A binder for glutaredoxin 4 of Buchnera aphidicola subsp. Schizaphis graminum faced a problem of mixed chemistry. The site, built from helices, strands and loops, placed aliphatic and aromatic side chains beside glutamates and a lysine, so covering its nonpolar surface risked burying charged groups without partners.

The target sequence was: MNVIEKIERQIKDNIILIYMKGTPQSPSCGFSAQAVQALSICGEKFAYVDILENLDIRKELPRYANWPTFPQLWIKGELIGGCSIILEMLENGELKKIISNAVLNSK

The starting binder, a 119-residue nanobody, was: QVQLVESGGGLVQPGGSLRLSCAASGSGVFDHYAGWYRQAPGEQRESVASMYGRRITVYADSVKGRFTISRDNAKNTVALQMNSLKPEDTAVYYCHAVGPEDGLVLYYWGQGTQVTVSS

Predicted starting complex, target first:
């Protein structure tokens, strides 16, 4: 399976998916740590990919997504944004709304 | 440099409708995040309607069911259809976008357009 097919499978099969440096339990950079903390506040389960252990994805995802940075939050196959957007959405209340709606409508 | 220009604001009676439009000077500006914020005098700016990617929309509870955000990527525009307008919708409305440019992620804000709902 080539890397693009792998990415497409991941974003299709996981309602809430974050591509990050490290893991939610052990983030490897401050931006990934802040993003995953914001997601955890929302109270729903999410999948992750540690791009430091998936170098093919680290290389290709920015081009695939047309988004140059990590972390990247994907919900229902759509790129939501990186760390700064995630924090803006937490502050304005939209992050919890999107996450709750995505989980509710997937039943 | 990308610029966002809002249009369509004005004075309208309660119960009326307005359609705001925001044009971007560059292509692809609205591909990732596009949205509308508003700010009434003496209040904090608040998110009104947002679009993430192609299909995900979020609305403030106060406008849900009355406002509809839409995007036309061919015309490089994002619009806000505002129906059943109320005096509390009176505010300056700002177009907002976030997206990539030359390896960076940039934030764009328009100058705002005034919407006034009064009898």
């Amino acid at each position: 399976m080539n890397v693009i097919e792998k990415i497409e499978r991941q974003i299709k099969d996981n309602i809430i998916l974050i591509y990050m440096k490290g893991t939610p339990q052990s983030p490897s950079c401050g931006f990934s740590a802040q993003a995953v903390q914001a997601l955890s506040i929302c109270g729903e389960k999410f999948a992750y990919v540690d791009i430091l252990e998936n170098l093919d994805i680290r290389k290709e995802l920015p081009r695939y997504a047309n988004w140059p940075t990590f972390p990247q939050l994907w919900i229902k196959g759509e790129l939501i944004g990186g760390c700064s957007i995630i924090l803006e959405m937490l502050e304005n209340g939209e992050l919890k709304k999107i996450i709750s709606n995505a989980v509710l409508n997937s039943k | 440099q990308v610029q966002l220009v809002e249009s369509g604001g004005g004075l309208v009676q309660p119960g009326g409708s307005l359609r705001l439009s925001c044009a971007a000077s560059g292509s692809g500006v609205f591909d990732h995040y596009a949205g509308w914020y508003r700010q009434a005098p003496g209040e904090q700016r608040e998110s009104v309607a947002s679009m993430y990617g192609r299909r995900i929309t979020v609305y403030a509870d106060s406008v849900k069911g009355r406002f509809t955000i839409s995007r036309d990527n061919a015309k490089n525009t994002v619009a806000l259809q505002m129906n059943s307008l109320k005096p509390e919708d009176t505010a300056v409305y700002y177009c907002h976008a976030v997206g990539p440019e030359d390896g960076l992620v940039l934030y764009y804000w328009g100058q705002g357009t005034q919407v006034t709902v009064s009898s």

Residues were numbered sequentially along each chain, not by an antibody scheme. All structures were computational predictions, and all effects were calculated from their interfaces rather than measured. Each candidate carried binder substitutions made on the current lead, the best design to that point, and was compared with it.

The first candidate was Y59F+Y107T. Tyr59 in CDR2 had hydrogen-bonded through its backbone to the target's Lys97, while Tyr107 in CDR3 had rested against the target's Ser84. The pair was expected to reduce affinity. Phe59 kept the backbone bond, but Thr107 made no persistent contact, and the binder's Pro100 left the target's Asn66. The shorter reach of threonine was a plausible cause, although it was not tested alone.

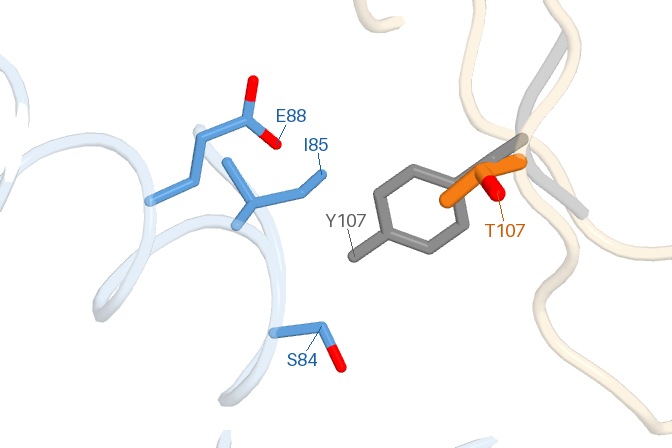
Y107T is shown with target Ser84, Ile85 and Glu88, with the old side chain gray, the new one orange and target residues blue, as in all close-ups. Here and below, any dashes link polar atoms that lie close in one sampled model; the text counts only contacts that most of the models share.

Y33S+Y52N replaced Tyr33 in CDR1, which only grazed target Ile85, and Tyr52 in CDR2, which lay against target Ile80, Met89 and Ile98 and hydrogen-bonded to Glu94. The calculation strongly disfavored this candidate, and no reliable binding mode emerged. Tyrosine can cover nonpolar surface while donating a hydrogen bond, and asparagine was probably too small and polar to do both, though the loss of Tyr33 may also have mattered.

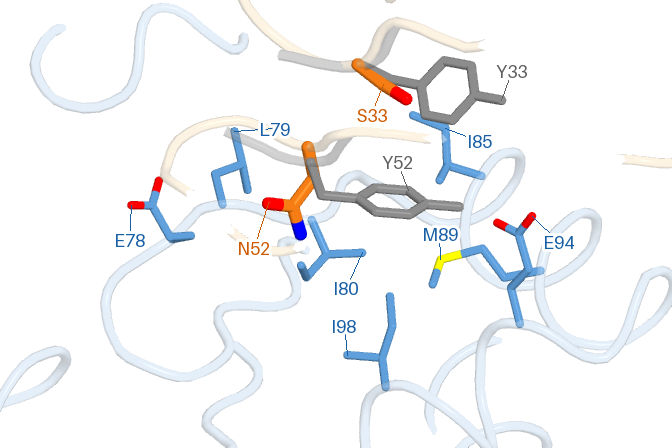
Y52N and Y33S are laid onto the earlier design's pose, with target residues including Ile80, Ile85, Met89, Glu94 and Ile98.

R55S altered a CDR2 arginine that formed a salt bridge with target Glu78 and a hydrogen bond to the backbone of target Lys76. Predicted affinity was essentially unchanged. Ser55 hydrogen-bonded to Glu78, suggesting that a neutral donor could stand in for the charge pair.

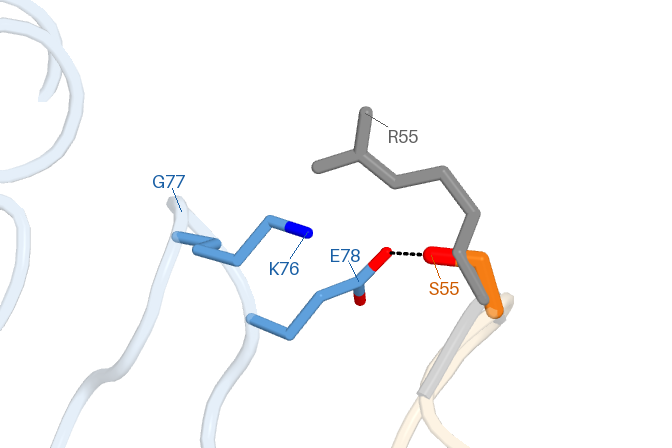
R55S is shown with target Lys76, Gly77 and Glu78.

In G99Q, a side chain was added at a CDR3 glycine that had only brushed target Trp67. A large loss of affinity was predicted, and the complex could not be modelled with confidence. Glutamine may have lacked room, or the loop may have needed a backbone conformation accessible mainly to glycine.

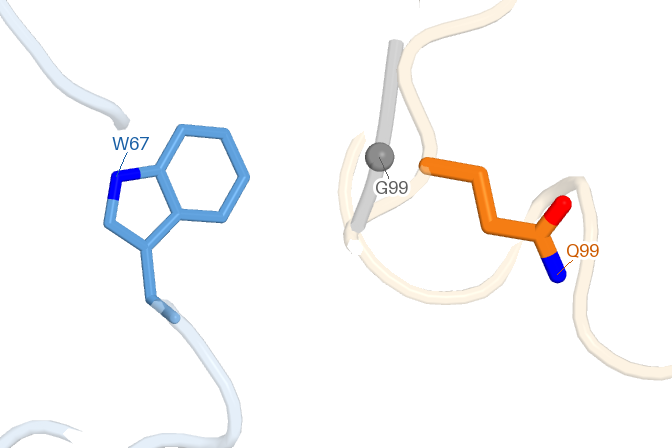
G99Q is shown with target Trp67.

Ser50 of CDR2, a hydrogen-bond partner of target Glu94, was exchanged in S50R. This substitution was disfavored by the calculation. Arg50 formed salt bridges with target Glu88 and Glu94, but the framework residues Tyr37 and Ser47 lost their contacts with target Asn92, and Ser47 also lost its bond to Glu94. The long side chain apparently disrupted a polar network worth more than the new charge pairs.

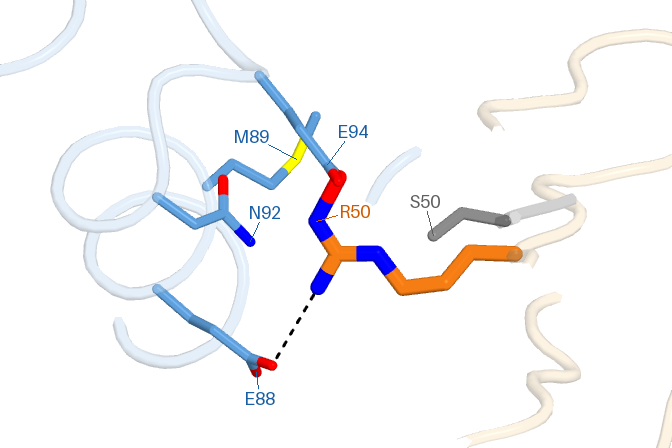
S50R is shown with target Glu88, Met89, Asn92 and Glu94.

Y33S+Y52M again removed the binder's Tyr33, with its light touch on target Ile85, and Tyr52, which bridged the target's nonpolar patch and Glu94. It was expected to reduce affinity sharply, and yielded no dependable pose. Methionine offered hydrophobicity without a ring or hydroxyl, which may have been insufficient, but Y33S again confounded the comparison.

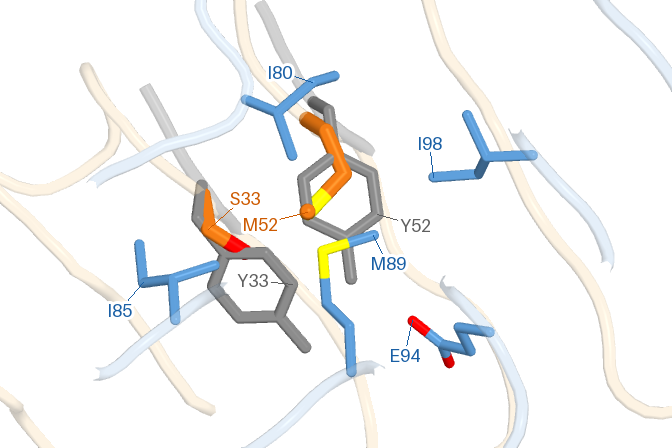
Y52M and Y33S are laid onto the earlier design's pose, with target Ile80, Ile85, Met89, Glu94 and Ile98.

Y52H+V105L paired another replacement of that CDR2 tyrosine with one of Val105, which in CDR3 contacted target Trp67 and Pro68. The calculation disfavored the combination. His52 still met Ile80 and Met89 and bonded to the Ile80 backbone, but no longer reached Ile98 or Glu94, while Leu105 retained only Trp67. Despite new packing by the binder's Tyr33 and Arg55, its Tyr37, Ser47 and Ser50 lost contacts around target Asn92 and Glu94. The smaller ring seemed to replace tyrosine only in part.

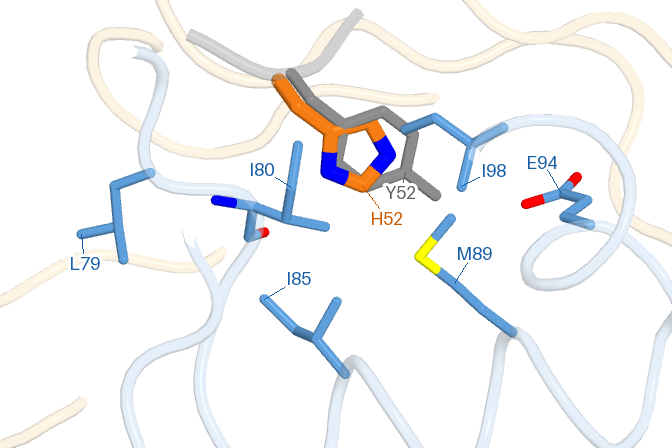
Y52H is shown with target residues including Ile80, Met89, Glu94 and Ile98.

Next came Y52M+Y59I, which changed both the tyrosine on the target's Ile80 patch and the one whose backbone bonded to target Lys97. Predicted affinity fell steeply, with no credible arrangement of the complex. Because the binder's Tyr33 was intact, suspicion shifted toward the loss of Tyr52.

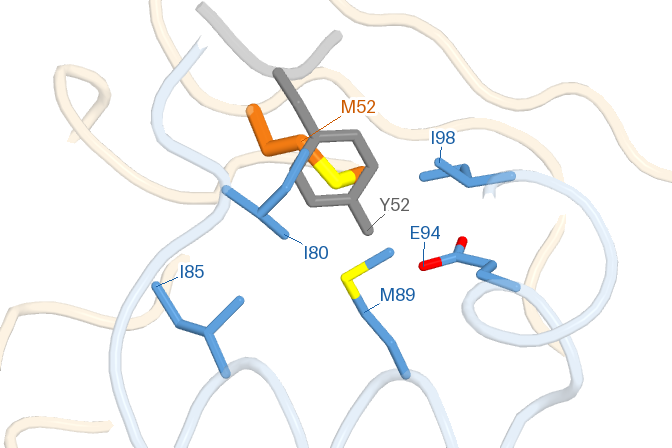
Y52M is shown with target Ile80, Ile85, Met89, Glu94 and Ile98.

H32Y+V105L addressed the target's loop. His32 in CDR1 had bonded to the backbone of target Ala65 and Asn66 and leaned on Asn66 and Trp67, while the binder's Val105 met Trp67 and Pro68. The candidate was expected to reduce affinity. Tyr32 lost the Ala65 bond but added one to the Asn66 side chain and reached target Leu79, and Leu105 extended to target Thr69. These broader contacts did not explain the decline.

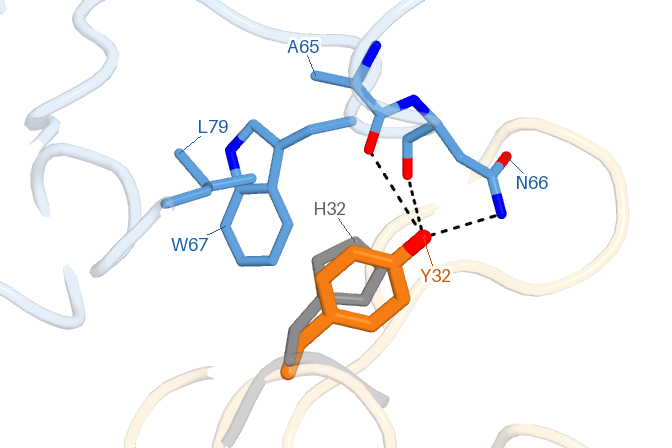
H32Y is shown with target Ala65, Asn66, Trp67 and Leu79.

R54Q replaced a CDR2 arginine that engaged target Glu78 through its backbone. The calculation was indifferent to the change. Gln54 kept the same bond, as was reasonable for a main-chain interaction.

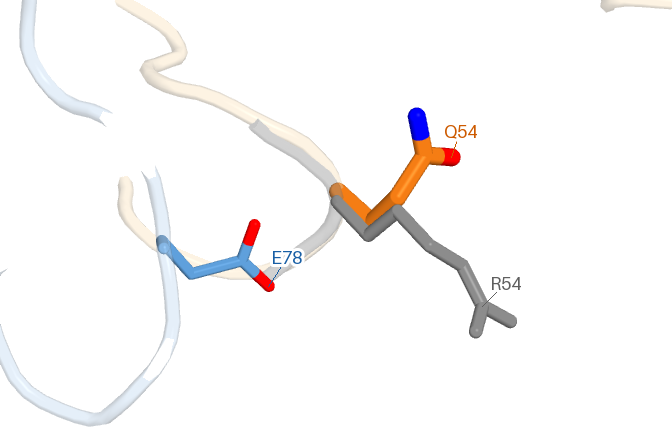
R54Q is shown with target Glu78.

Y59I was then examined alone, at the binder position whose backbone bonded to target Lys97. No appreciable change in affinity was predicted. Ile59 barely reached Lys97 and the binder's Val58 lost contact with it, while the binder's Tyr107 gained a bond to the backbone of target Ser84. This tolerance implicated Y52M as the main liability in Y52M+Y59I.

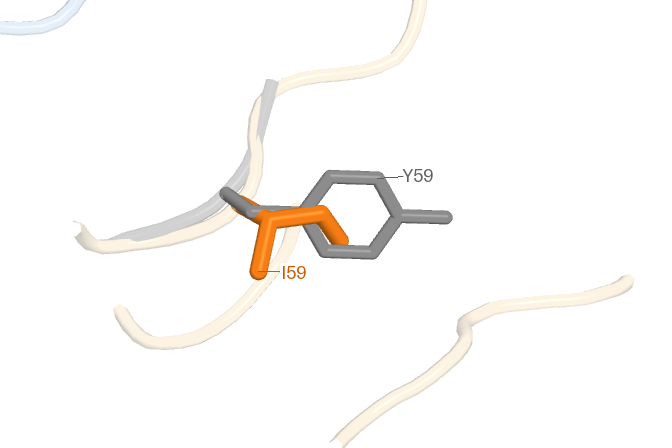
Y59I is shown, with no target residue close enough to be drawn.

Y52K+L104I changed the tyrosine spanning target Ile80, Met89, Ile98 and Glu94, along with Leu104 in CDR3, which skimmed target Pro68. The pair was heavily disfavored by the calculation and gave no trustworthy pose. Although lysine could in principle pair with Glu94, placing its charge against the nonpolar patch was probably costly.

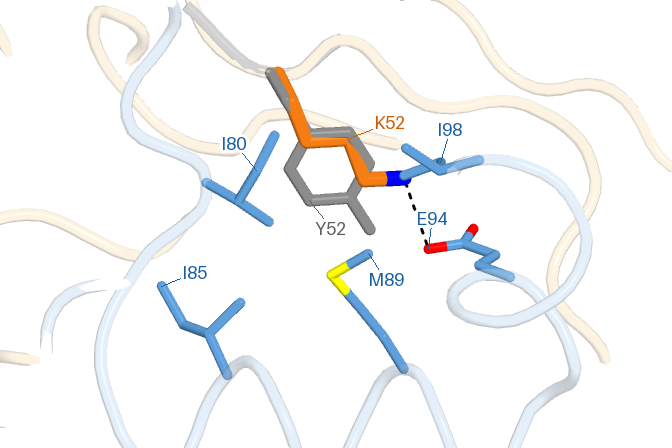
Y52K is shown with target Ile80, Ile85, Met89, Glu94 and Ile98.

L104K put a charged residue in place of the same CDR3 leucine at the edge of target Pro68. It was expected to enhance affinity and became the current lead. Lys104 remained marginal to the interface, but the binder's Pro100 now also packed against Pro68. The benefit may have been indirect, arising from a small adjustment of the loop.

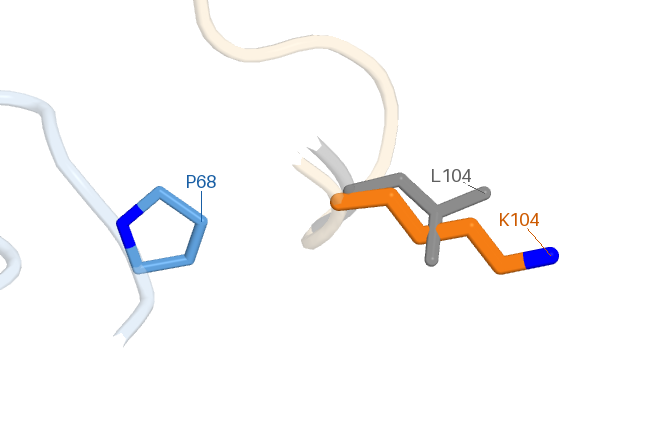
L104K is shown with target Pro68.

On this background, H32T shortened the CDR1 histidine that had bonded to the backbone of the target's loop and contacted Asn66 and Trp67. Computed affinity stayed about level, and the substitution was not retained. Thr32 gave up the hydrogen bonding but packed against target Trp67 and Leu79, which may have compensated.

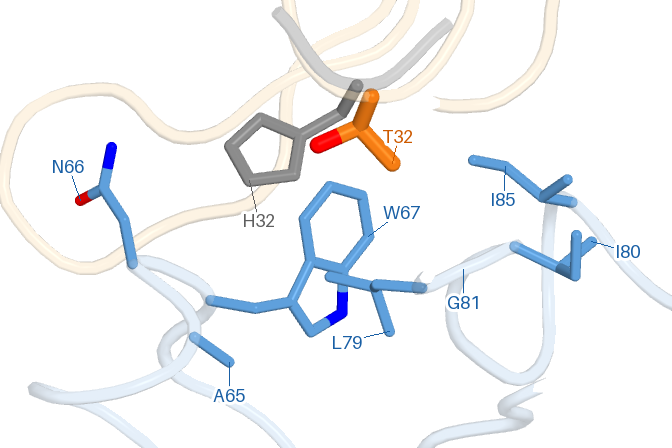
H32T is shown with target residues including Ala65, Asn66, Trp67 and Leu79.

R55S+P100V replaced the binder's Arg55, by now scarcely in contact with target Glu78, and Pro100, which lay on target Asn66, Trp67 and Pro68. The calculation favored this candidate, and both substitutions were carried forward. Ser55 bonded to Glu78 through backbone and side chain, Val100 preserved the proline's contacts, and the binder's Val98 gained Trp67. The earlier neutrality of R55S hinted that valine helped CDR3 settle, but that test had used a different background.

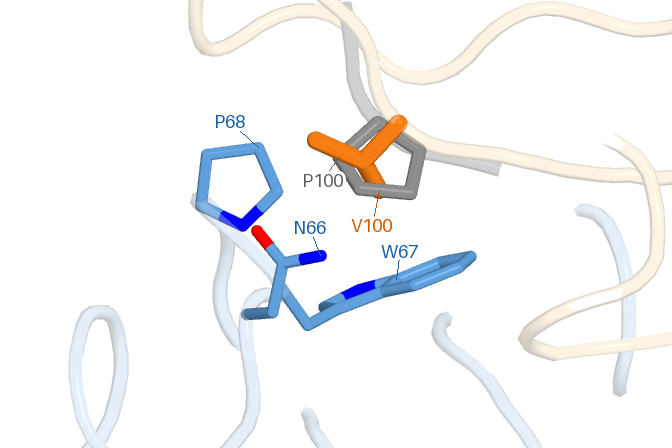
P100V is shown with target Asn66, Trp67 and Pro68.

G103W+V105I enlarged two CDR3 residues: Gly103, which hardly met target Pro68, and Val105, which rested on target Trp67 and Pro68. Affinity was expected to rise, and this design became the current lead. Trp103 spread across target Pro62, Asn66 and Pro68, and Ile105 kept the valine's partners, although the binder's His96 lost its bond to target Glu88. Aromatic rings pack well against prolines, so the added coverage was a likely contributor, though neither substitution was isolated.

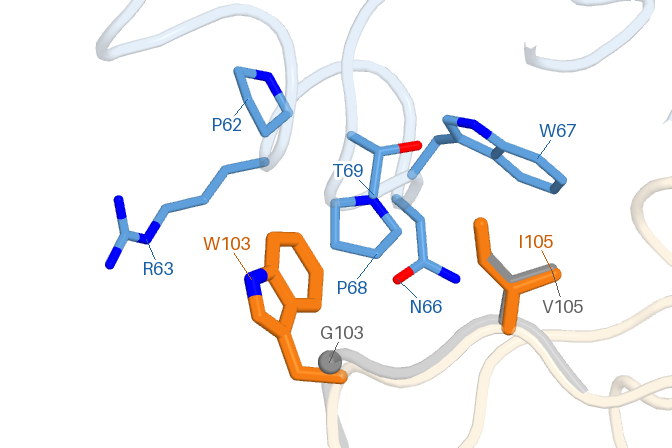
V105I and G103W are shown with target residues including Pro62, Asn66, Trp67 and Pro68.

In H32M+I56Y, the binder's His32 had been bonded to the backbone of target Asn66 and packed on Asn66 and Trp67, while Ile56 in CDR2 contacted target Ile75, Glu78 and Ile98. The calculation disfavored the pair. Met32 lay on Trp67 and Leu79 without hydrogen bonding, and Tyr56 added target Ile80 and a bond to the Ile75 backbone. Other contacts were gained, including the His96 bond to target Glu88, but the binder's Val58 left target Ile98. Crowding by the tyrosine was possible, although the contacts gave no clear explanation.

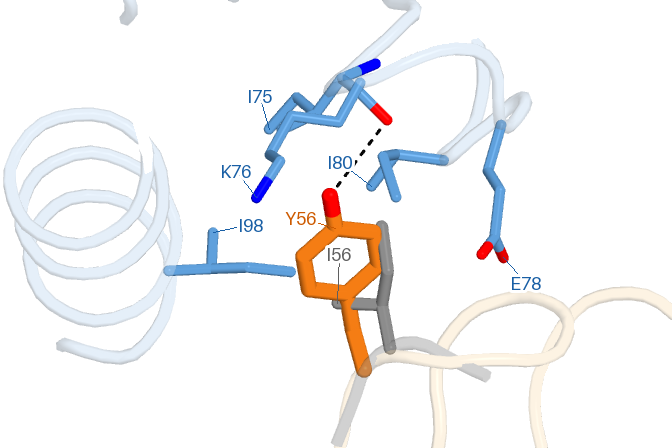
I56Y is shown with target residues including Ile75, Glu78, Ile80 and Ile98.

H32D+V58T replaced the same histidine beside target Asn66 and Trp67, together with Val58 in CDR2, which sat against target Glu94, Lys97 and Ile98. This candidate was expected to reduce affinity greatly. Asp32 made only glancing contact with Trp67, Thr58 retained only Glu94, and the binder's Ser47, Ser50 and Tyr52 all lost their bonds to Glu94. Greater polarity at these packing positions may have unseated the interface, but the blame could not be divided.

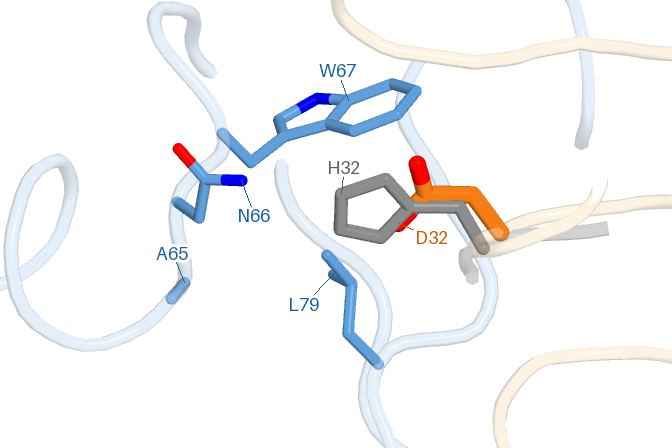
H32D is shown with target Ala65, Asn66, Trp67 and Leu79.

The best design overall therefore carried R55S+P100V+G103W+L104K+V105I. Its interface was modelled with confidence, and its predicted affinity was far above that of the starting nanobody.

Its sequence was: QVQLVESGGGLVQPGGSLRLSCAASGSGVFDHYAGWYRQAPGEQRESVASMYGRSITVYADSVKGRFTISRDNAKNTVALQMNSLKPEDTAVYYCHAVGVEDWKILYYWGQGTQVTVSS

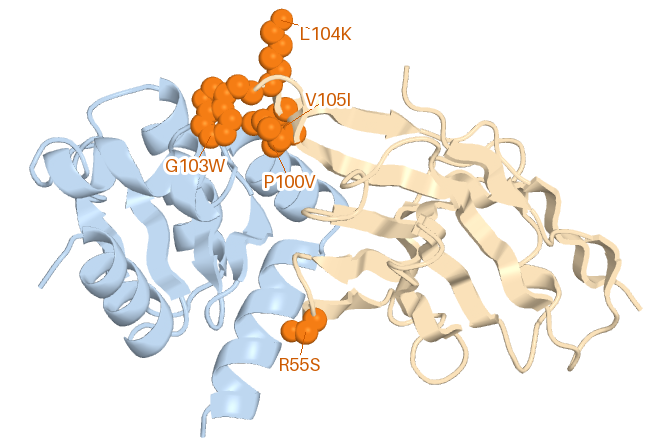
The whole final complex is shown with the target pale blue, the binder pale orange and the side chains that differ from the start as orange spheres.

Taken together, the predictions favored a binder that held two regions of the target. At the first, binder Tyr52 covered target Ile80 and Met89 and bonded to Glu94, and every candidate lacking it fared worse, although each also carried another substitution. Beside it, aliphatic Ile56 and Val58 covered target Ile98, while binder Tyr37, Ser47 and Ser50 supplied neutral polar partners for target Glu88, Asn92 and Glu94. At the second, from target Pro62 to Pro68, the calculation favored nonpolar CDR3 coverage by Val98, Val100, Trp103 and Ile105, with glycine kept at binder position 99 and lysine at the peripheral position 104.

Binder positions 54, 55 and 59 tolerated change, and position 32 accepted histidine or threonine. The predictions argued against arginine at binder position 50, glutamine at 99, and the combination of aspartate at 32 with threonine at 58. Added salt bridges or broader contacts were no assurance of higher computed affinity, particularly when they came at the expense of the hydrogen bonds around target Glu94.